# Mutating a nanobody against a pyridoxal-5'-phosphate-dependent protein

Our target is pyridoxal-5'-phosphate-dependent protein subunit beta, from Enterobacterales.

Target sequence: MINEMMKVPDGATVAAMLRLEQILGRRPGASTGTNFWGMLQVAKRLRAQGQSAALVTLLCDSGERYPDTYYNPQWVAEQIGDIQAWQRELQ

Starting nanobody, numbered sequentially along the chain: QVQLVESGGGLVQAGGSLRLSCAASGSIANALRVGWYRQAPGKQRELVAAIILGDIIIYADSVKGRFTLSRDNAKNTVYLQMNSLKPEDTAVYYCNVLEEREYWGQGTQVTVSS

Computed backbone of the complex, before any changes:
Amino acid sequence: MINEMMKVPDGATVAAMLRLEQILGRRPGASTGTNFWGMLQVAKRLRAQGQSAALVTLLCDSGERYPDTYYNPQWVAEQIGDIQAWQRELQ
Amino acid sequence: QVQLVESGGGLVQAGGSLRLSCAASGSIANALRVGWYRQAPGKQRELVAAIILGDIIIYADSVKGRFTLSRDNAKNTVYLQMNSLKPEDTAVYYCNVLEEREYWGQGTQVTVSS
């Protein structure tokens, strides 16, 4: 059975984490970034169908565990690659 | 050029409710972020709840299910309904709007007694 759950690429998660930091003034964790990315894809689908909904999410983790990985640009470039396409989608 | 005026703070017993309001002097409909931060004595200012990117509402985990953020764009006003208040919710609550620049209100004190 196929359901509507999404698999989110690591690069999309990082892009979401960075965008949320800009908007919120604090570093969220990776699960918050993944949830935000997925929620934006649902929001885009609903808007394309002429629908709207209040979309709610939680800041359920902290970015303190990722300074040497997801918040390290060199690590991201080496382990994940170029994330610019996902960053542009979040603007 | 946007001025923000908070109201609705005060002293309340644990388990009680308060409704905070933030009236903006101009439109907040297109703001990147509209919401509430709080700062308790000796702590850093923290996000409580915000509307971001026009229609996504984010809550801090500590207020999940107890606080509700809403907005009335016709009145340029944002509201924070705070239910089931706990002593750890005691803080100065600040309205915040982010557009091209960031605007803060002067804060309203919320004190929750045990």

Every structure and outcome we discuss is a computed prediction, and none is measured.

Candidate 1. We begin with Leu32Tyr and Tyr59Trp. Binder Leu32, in CDR1, touches target Ile23. Binder Tyr59, in CDR2, rests on target Val56 and forms backbone hydrogen bonds with target Thr57 and Leu59. With these mutations, the binder is predicted to grip worse, so the starting design remains our baseline. No reliable complex emerges to tell us why.

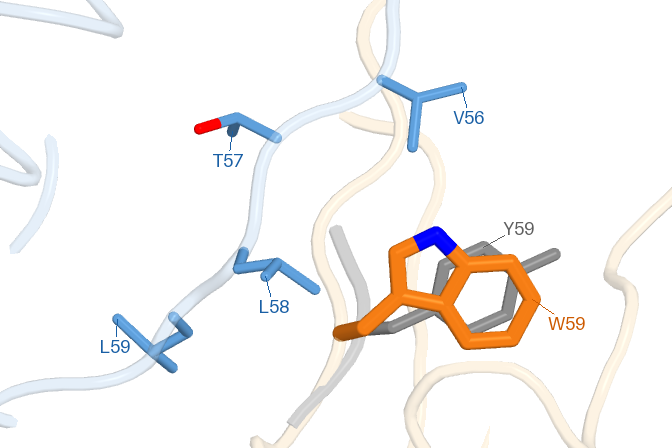
Tyr59Trp beside target Val56, Thr57 and Leu59, with the old side chain gray, the new one orange and target residues blue. In every panel, a dashed line is a polar contact in that particular model; only those that persist from model to model count as bonds in the text.

Candidate 2. Next we pair Asp55Glu with Tyr59His. Binder Asp55, in CDR2, forms a salt bridge with target Arg47, while Tyr59 lies along the target's strand. The predicted effect on affinity is beneficial, and this becomes the baseline. Glu55 keeps the bridge and reaches target Leu40, plausibly through its extra methylene, and His59 preserves the strand contacts. Other contacts shift too, with binder Leu98 now meeting target Ile23. Either mutation could be responsible.

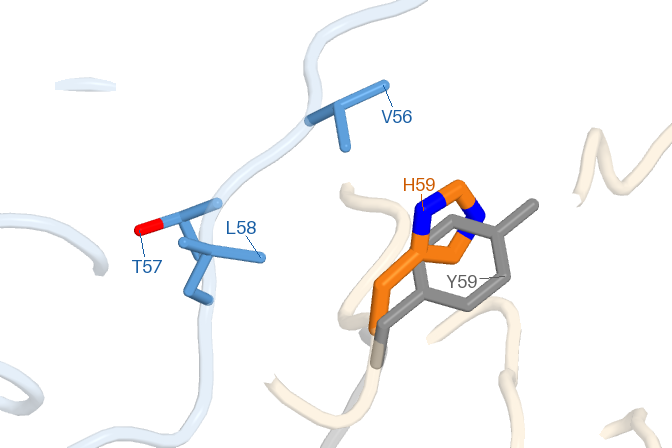
Tyr59His beside target Val56, Thr57 and Leu58.

Candidate 3. Ile52Phe changes a CDR2 residue that sits against the target's helical residues Ile23 and Phe36. It seems to hurt predicted binding badly, and we keep isoleucine. The binder can no longer be placed with confidence; perhaps a rigid ring fits poorly between those side chains.

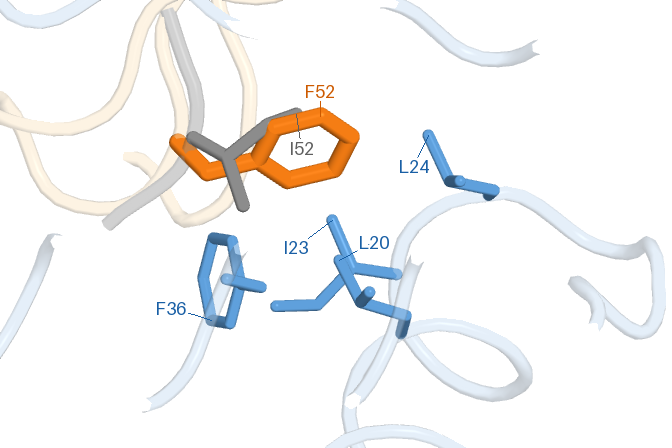
Ile52Phe laid onto the earlier pose, with target Leu20, Ile23, Leu24 and Phe36.

Candidate 4. Ile56Val removes one carbon from a CDR2 side chain touching target Phe36, Met39, Leu40 and Leu55. As long as it is included, the binder is expected to outbind the baseline, so we carry it forward. Valine gives up target Leu55 but holds the helix, and binder Ile58 gains target Leu20. A smaller hydrophobic group may let this segment settle more snugly.

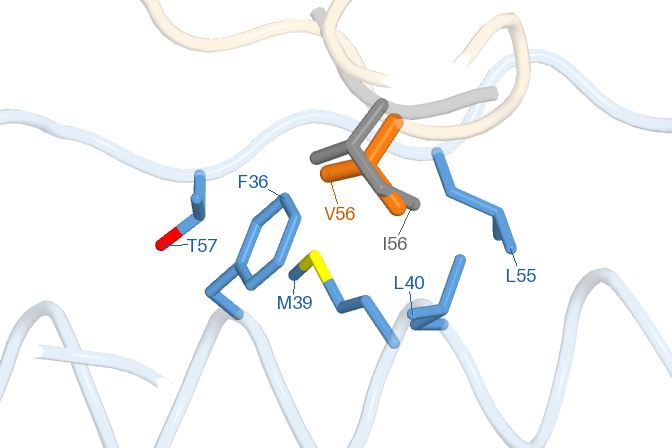
Ile56Val among target Phe36, Met39, Leu40 and Leu55.

Candidate 5. Now consider Arg33Trp with Ile52Val. Binder Arg33, in CDR1, leans on target Ile23 and hydrogen-bonds to its backbone, while Ile52 touches target Ile23 and Phe36. The pair probably leaves the modelled binder holding far less tightly, and the baseline stands. There is no dependable pose to inspect, though losing arginine's hydrogen bond or thinning the hydrophobic packing could each contribute.

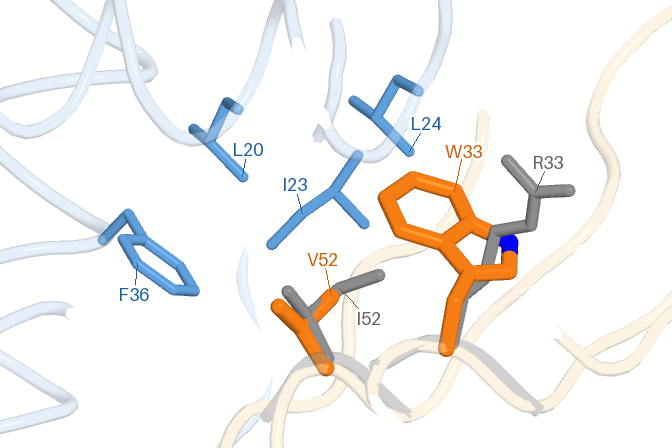
Arg33Trp and Ile52Val laid onto the earlier pose, near target Ile23 and Phe36.

Candidate 6. Leu32Phe in CDR1 and Leu98Ile in CDR3 alter leucines that both touch target Ile23. With them, the binder is predicted to grip far worse, so both leucines stay. Its placement is again uncertain, which leaves crowding by the new ring as only a guess.

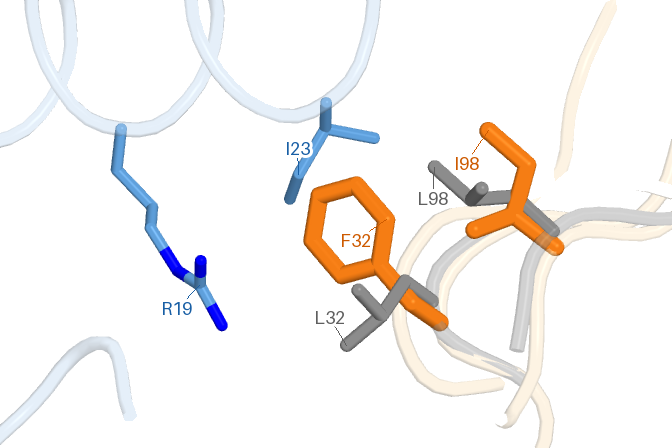
Leu32Phe and Leu98Ile laid onto the earlier pose, near target Arg19 and Ile23.

Candidate 7. Val56Leu and Ile58Leu both fall in CDR2. Binder Val56 contacts target Phe36, Met39 and Leu40, and binder Ile58 contacts target Leu20 and Leu59. The computed effect on affinity is strongly detrimental, and we adopt neither. The leucine at 56 trades target Leu40 for Leu55, while the one at 58 moves to target Leu24 and Thr57. Both positions remain hydrophobic, so size or shape is the likely issue.

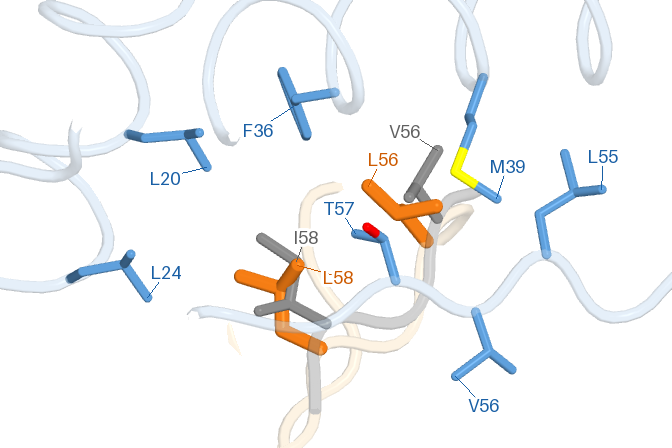
Val56Leu and Ile58Leu with target Leu20, Leu24, Phe36, Met39 and Leu55.

Candidate 8. Leu53Gln comes with His59Tyr. Binder Leu53, in CDR2, lies against target Ile23 and Phe36, and His59 pairs with the target's strand. The combination seems to hurt predicted binding greatly, and the baseline is unchanged. Gln53 keeps target Ile23 and hydrogen-bonds to target Arg19 and the Leu90 backbone, but leaves Phe36. Tyr59 retains the strand contacts, while binder Ile58 loses target Leu20. The new polar bonds may not repay the lost packing, although tyrosine could share the blame.

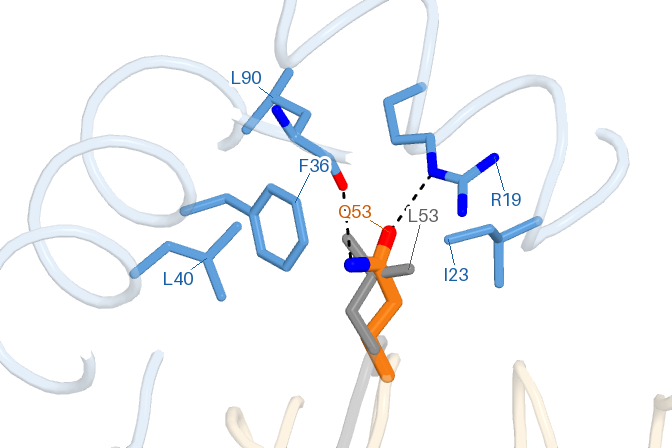
Leu53Gln with target Arg19, Ile23, Phe36 and Leu90.

Candidate 9. Here we have Glu55Trp and Val56Ile. Binder Glu55 touches target Leu40 and Ala43 and bridges to Arg47; the neighboring valine sits on target Phe36, Met39 and Leu40. With both mutations included, the binder is expected to fall far short of the baseline, which we retain. Trp55 packs broadly and makes a backbone bond to target Val56, but the salt bridge disappears. Binder Ile56 loses target Leu40, and binder Ile57 loses its bond to target Leu55. The added bulk may unseat CDR2.

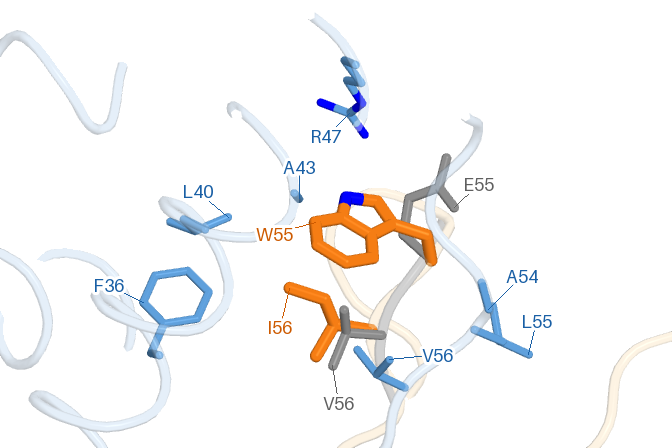
Glu55Trp and Val56Ile near target Phe36, Leu40, Arg47 and Val56, with the old binder laid onto the new pose.

Candidate 10. Ile58Thr replaces the binder side chain lying against target Leu20 and Leu59. It probably leaves the modelled binder attached much less tightly, so isoleucine stays. Threonine hydrogen-bonds to the backbone of target Thr57 and Leu59 but loses Leu20, and binder His59 loses its bond to target Leu59. The hydroxyl may compete with the strand pairing while offering less hydrophobic surface.

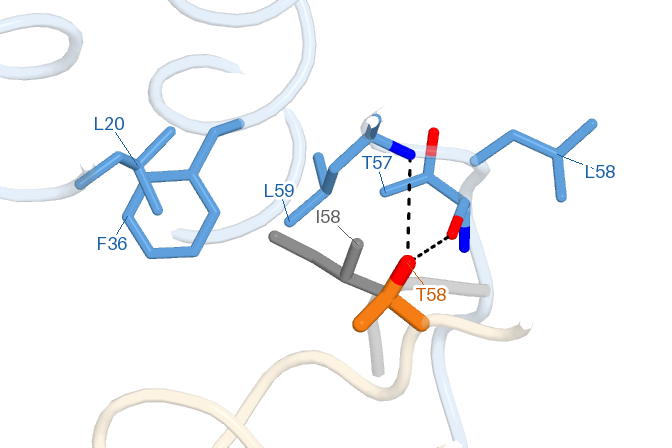
Ile58Thr with target Leu20, Phe36, Thr57 and Leu59.

Candidate 11. Take Arg33Lys with His59Asn. Binder Arg33 touches target Ile23 and bonds to its backbone; His59 touches target Val56 and pairs with the strand. With these mutations, the binder is predicted to grip better, and both enter the baseline. The new residues keep those contacts, while binder Tyr37 regains a hydrogen bond to the target's Leu24 backbone and binder Ile58 reaches target Phe36. Slimmer side chains may allow closer seating, though we cannot separate their effects.

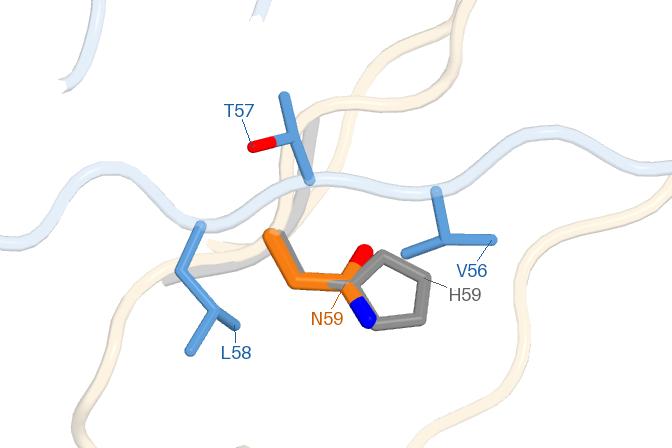
His59Asn beside target Val56, Thr57 and Leu58.

Candidate 12. Ile52Tyr and Val56Thr change binder residues that share target Phe36, with the first also touching Ile23 and the second Met39 and Leu40. The predicted effect on affinity is severely detrimental, and both are dropped. No trustworthy pose results. A bulky ring at 52 or a hydroxyl facing hydrophobic surface at 56 might be the cause.

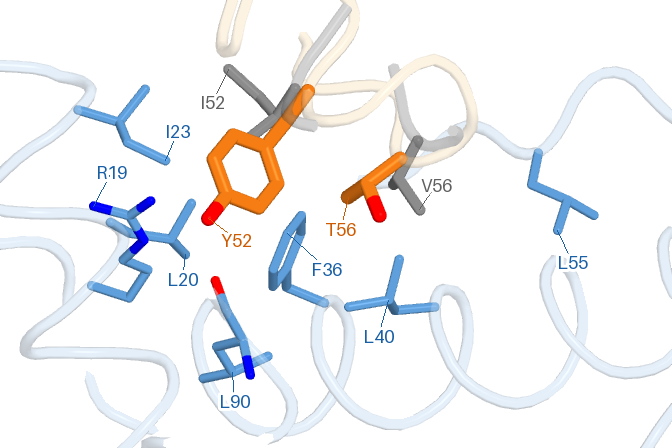
Val56Thr and Ile52Tyr laid onto the earlier pose, near target Ile23, Phe36 and Leu40.

Candidate 13. Ile58Val is paired with Asn59Phe. Binder Ile58 now touches target Leu20, Phe36 and Leu59, and Asn59 follows the target's strand. The pair seems to hurt computed binding, so we keep the baseline. Valine retains only target Leu59, whereas phenylalanine preserves the strand contacts. Shorter reach at 58 is a plausible cause, but the ring at 59 may also matter.

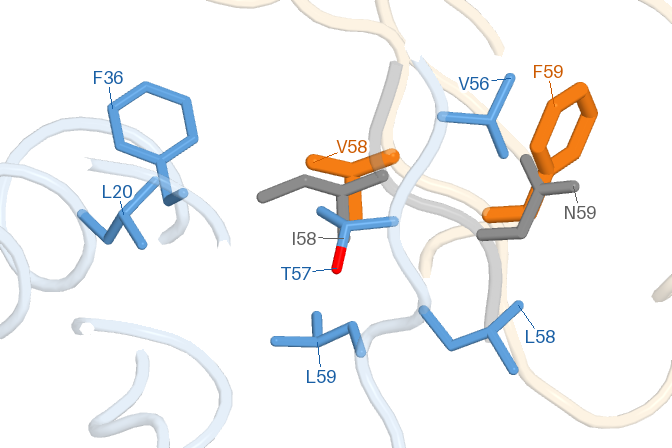
Asn59Phe and Ile58Val with target Leu20, Phe36, Val56 and Leu59.

Candidate 14. Now Ile58Leu joins Leu98Ile. Binder Ile58 rests on target Leu20, Phe36 and Leu59, and Leu98 on target Ile23. With both included, predicted binding tracks the baseline closely, and we make no change. Binder Leu58 switches to target Leu24, binder Ile98 keeps target Ile23, and binder Tyr37 loses its hydrogen bond. This tolerance casts suspicion on Leu32Phe and Val56Leu in candidates 6 and 7, although the baseline has since changed.

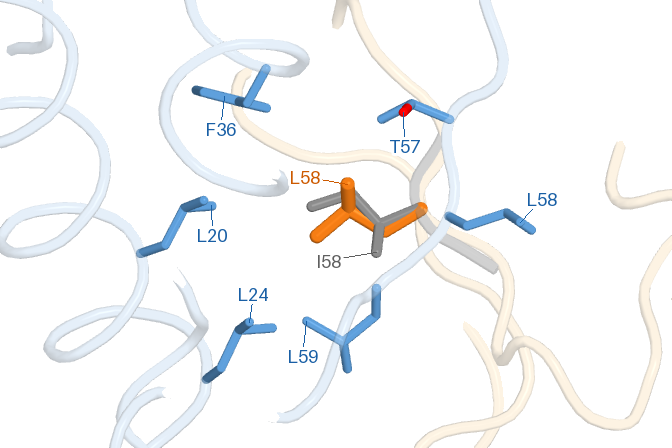
Ile58Leu with target Leu20, Leu24, Phe36 and Leu59.

Candidate 15. We turn to Val56Met and Ile57Leu. Binder Val56 sits on target Phe36, Met39 and Leu40. Binder Ile57 touches target Val56 and makes backbone bonds with target Leu55 and Thr57. The pair probably leaves the modelled binder bound far less tightly, and neither is kept. Leu57 preserves its contacts, but Met56 exchanges target Leu40 for Thr57, and binder Ile58 loses target Leu20 and Phe36. The longer methionine may push its neighbors away.

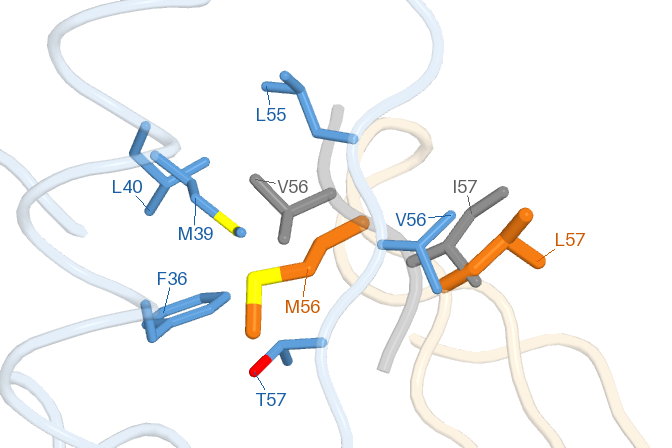
Val56Met and Ile57Leu with target Phe36, Met39, Leu40 and Thr57.

Candidate 16. Lys33Trp and Val56Ile replace the lysine bonded to target Ile23 and the valine facing target Phe36, Met39 and Leu40. With them, the binder is predicted to grip far worse, and the baseline holds. It docks differently, with Trp33 on target Val42, Arg45 and Leu46, and Ile56 on target Asp61. That relocation suggests the original site accommodates the pair poorly.

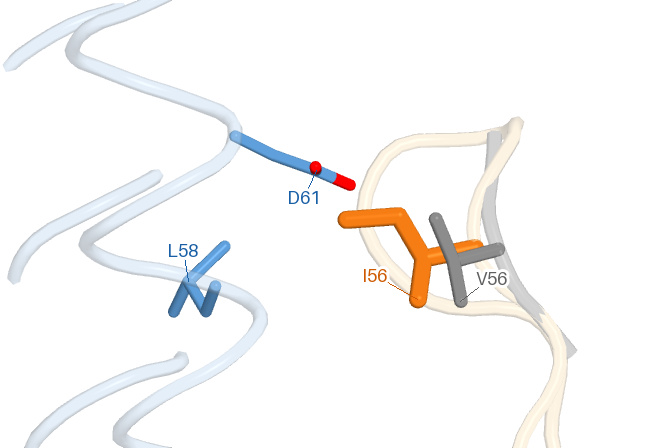
Val56Ile near target Leu58 and Asp61, with the old binder laid onto the new pose.

Candidate 17. Ile57Gln puts a polar side chain where the binder touches target Val56 and pairs with target Leu55 and Thr57. Essentially no effect on affinity is expected, so the baseline stays. All those contacts persist, presumably because backbone hydrogen bonds ask little of the side chain.

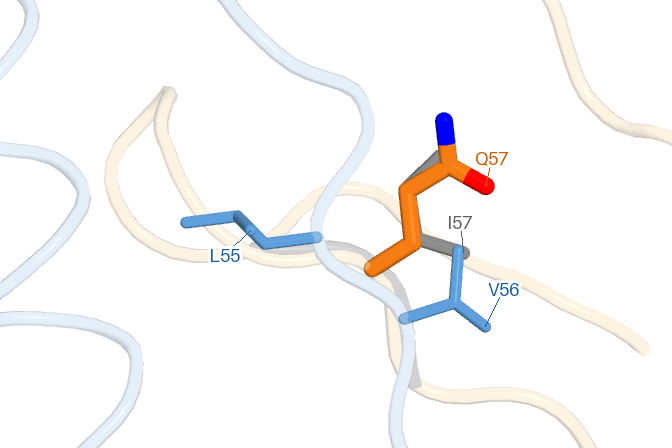
Ile57Gln beside target Leu55 and Val56.

Candidate 18. Ile57Thr gives that same strand-pairing residue, next to target Val56, a small, branched, polar side chain. It seems not to matter for predicted binding, and we keep isoleucine. The contacts again survive, supporting the idea that this position works mainly through its backbone.

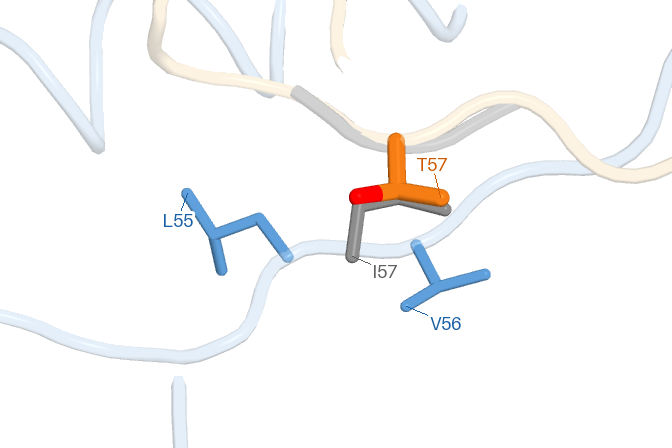
Ile57Thr beside target Leu55 and Val56.

The best design overall is candidate 11, which carries Arg33Lys, Asp55Glu, Ile56Val and Tyr59Asn and is predicted to bind far better than the start.

Final sequence: QVQLVESGGGLVQAGGSLRLSCAASGSIANALKVGWYRQAPGKQRELVAAIILGEVIINADSVKGRFTLSRDNAKNTVYLQMNSLKPEDTAVYYCNVLEEREYWGQGTQVTVSS

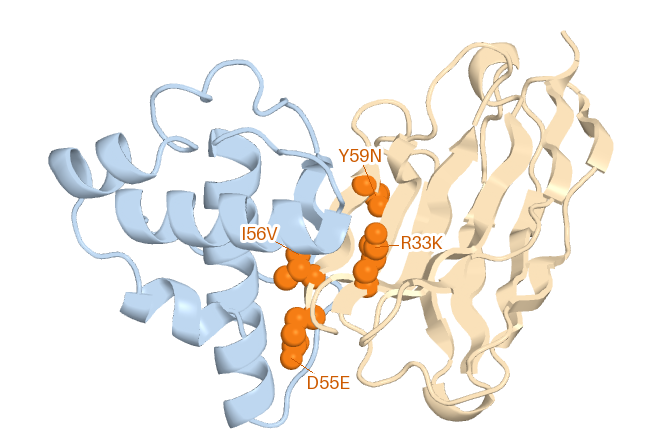
The whole final complex, with the target pale blue, the binder pale orange and side chains that differ from the start as orange spheres.

So what does this target want? The predictions favor a CDR2 that pairs with the target's strand through the backbone of binder positions 57 and 59, while laying aliphatic side chains against its helices. That means binder Ile52 and Leu53 on target Ile23 and Phe36, a compact valine at 56 on target Phe36, Met39 and Leu40, and isoleucine, or possibly leucine, at 58. Binder position 57 accepts polar replacements.

Around that core, the predictions favor glutamate at 55 facing target Arg47, lysine at 33 bonding to the target's Ile23 backbone, and a small residue such as asparagine at 59, though none is tested alone. They argue directly against phenylalanine at 52 and threonine at 58. More tentatively, from paired mutations, they discourage large aromatics at binder positions 32, 33, 55 and 59, polar groups at 53 and 56, and leucine or methionine at 56. Above all, they favor preserving the close hydrophobic fit over trading it for extra hydrogen bonds.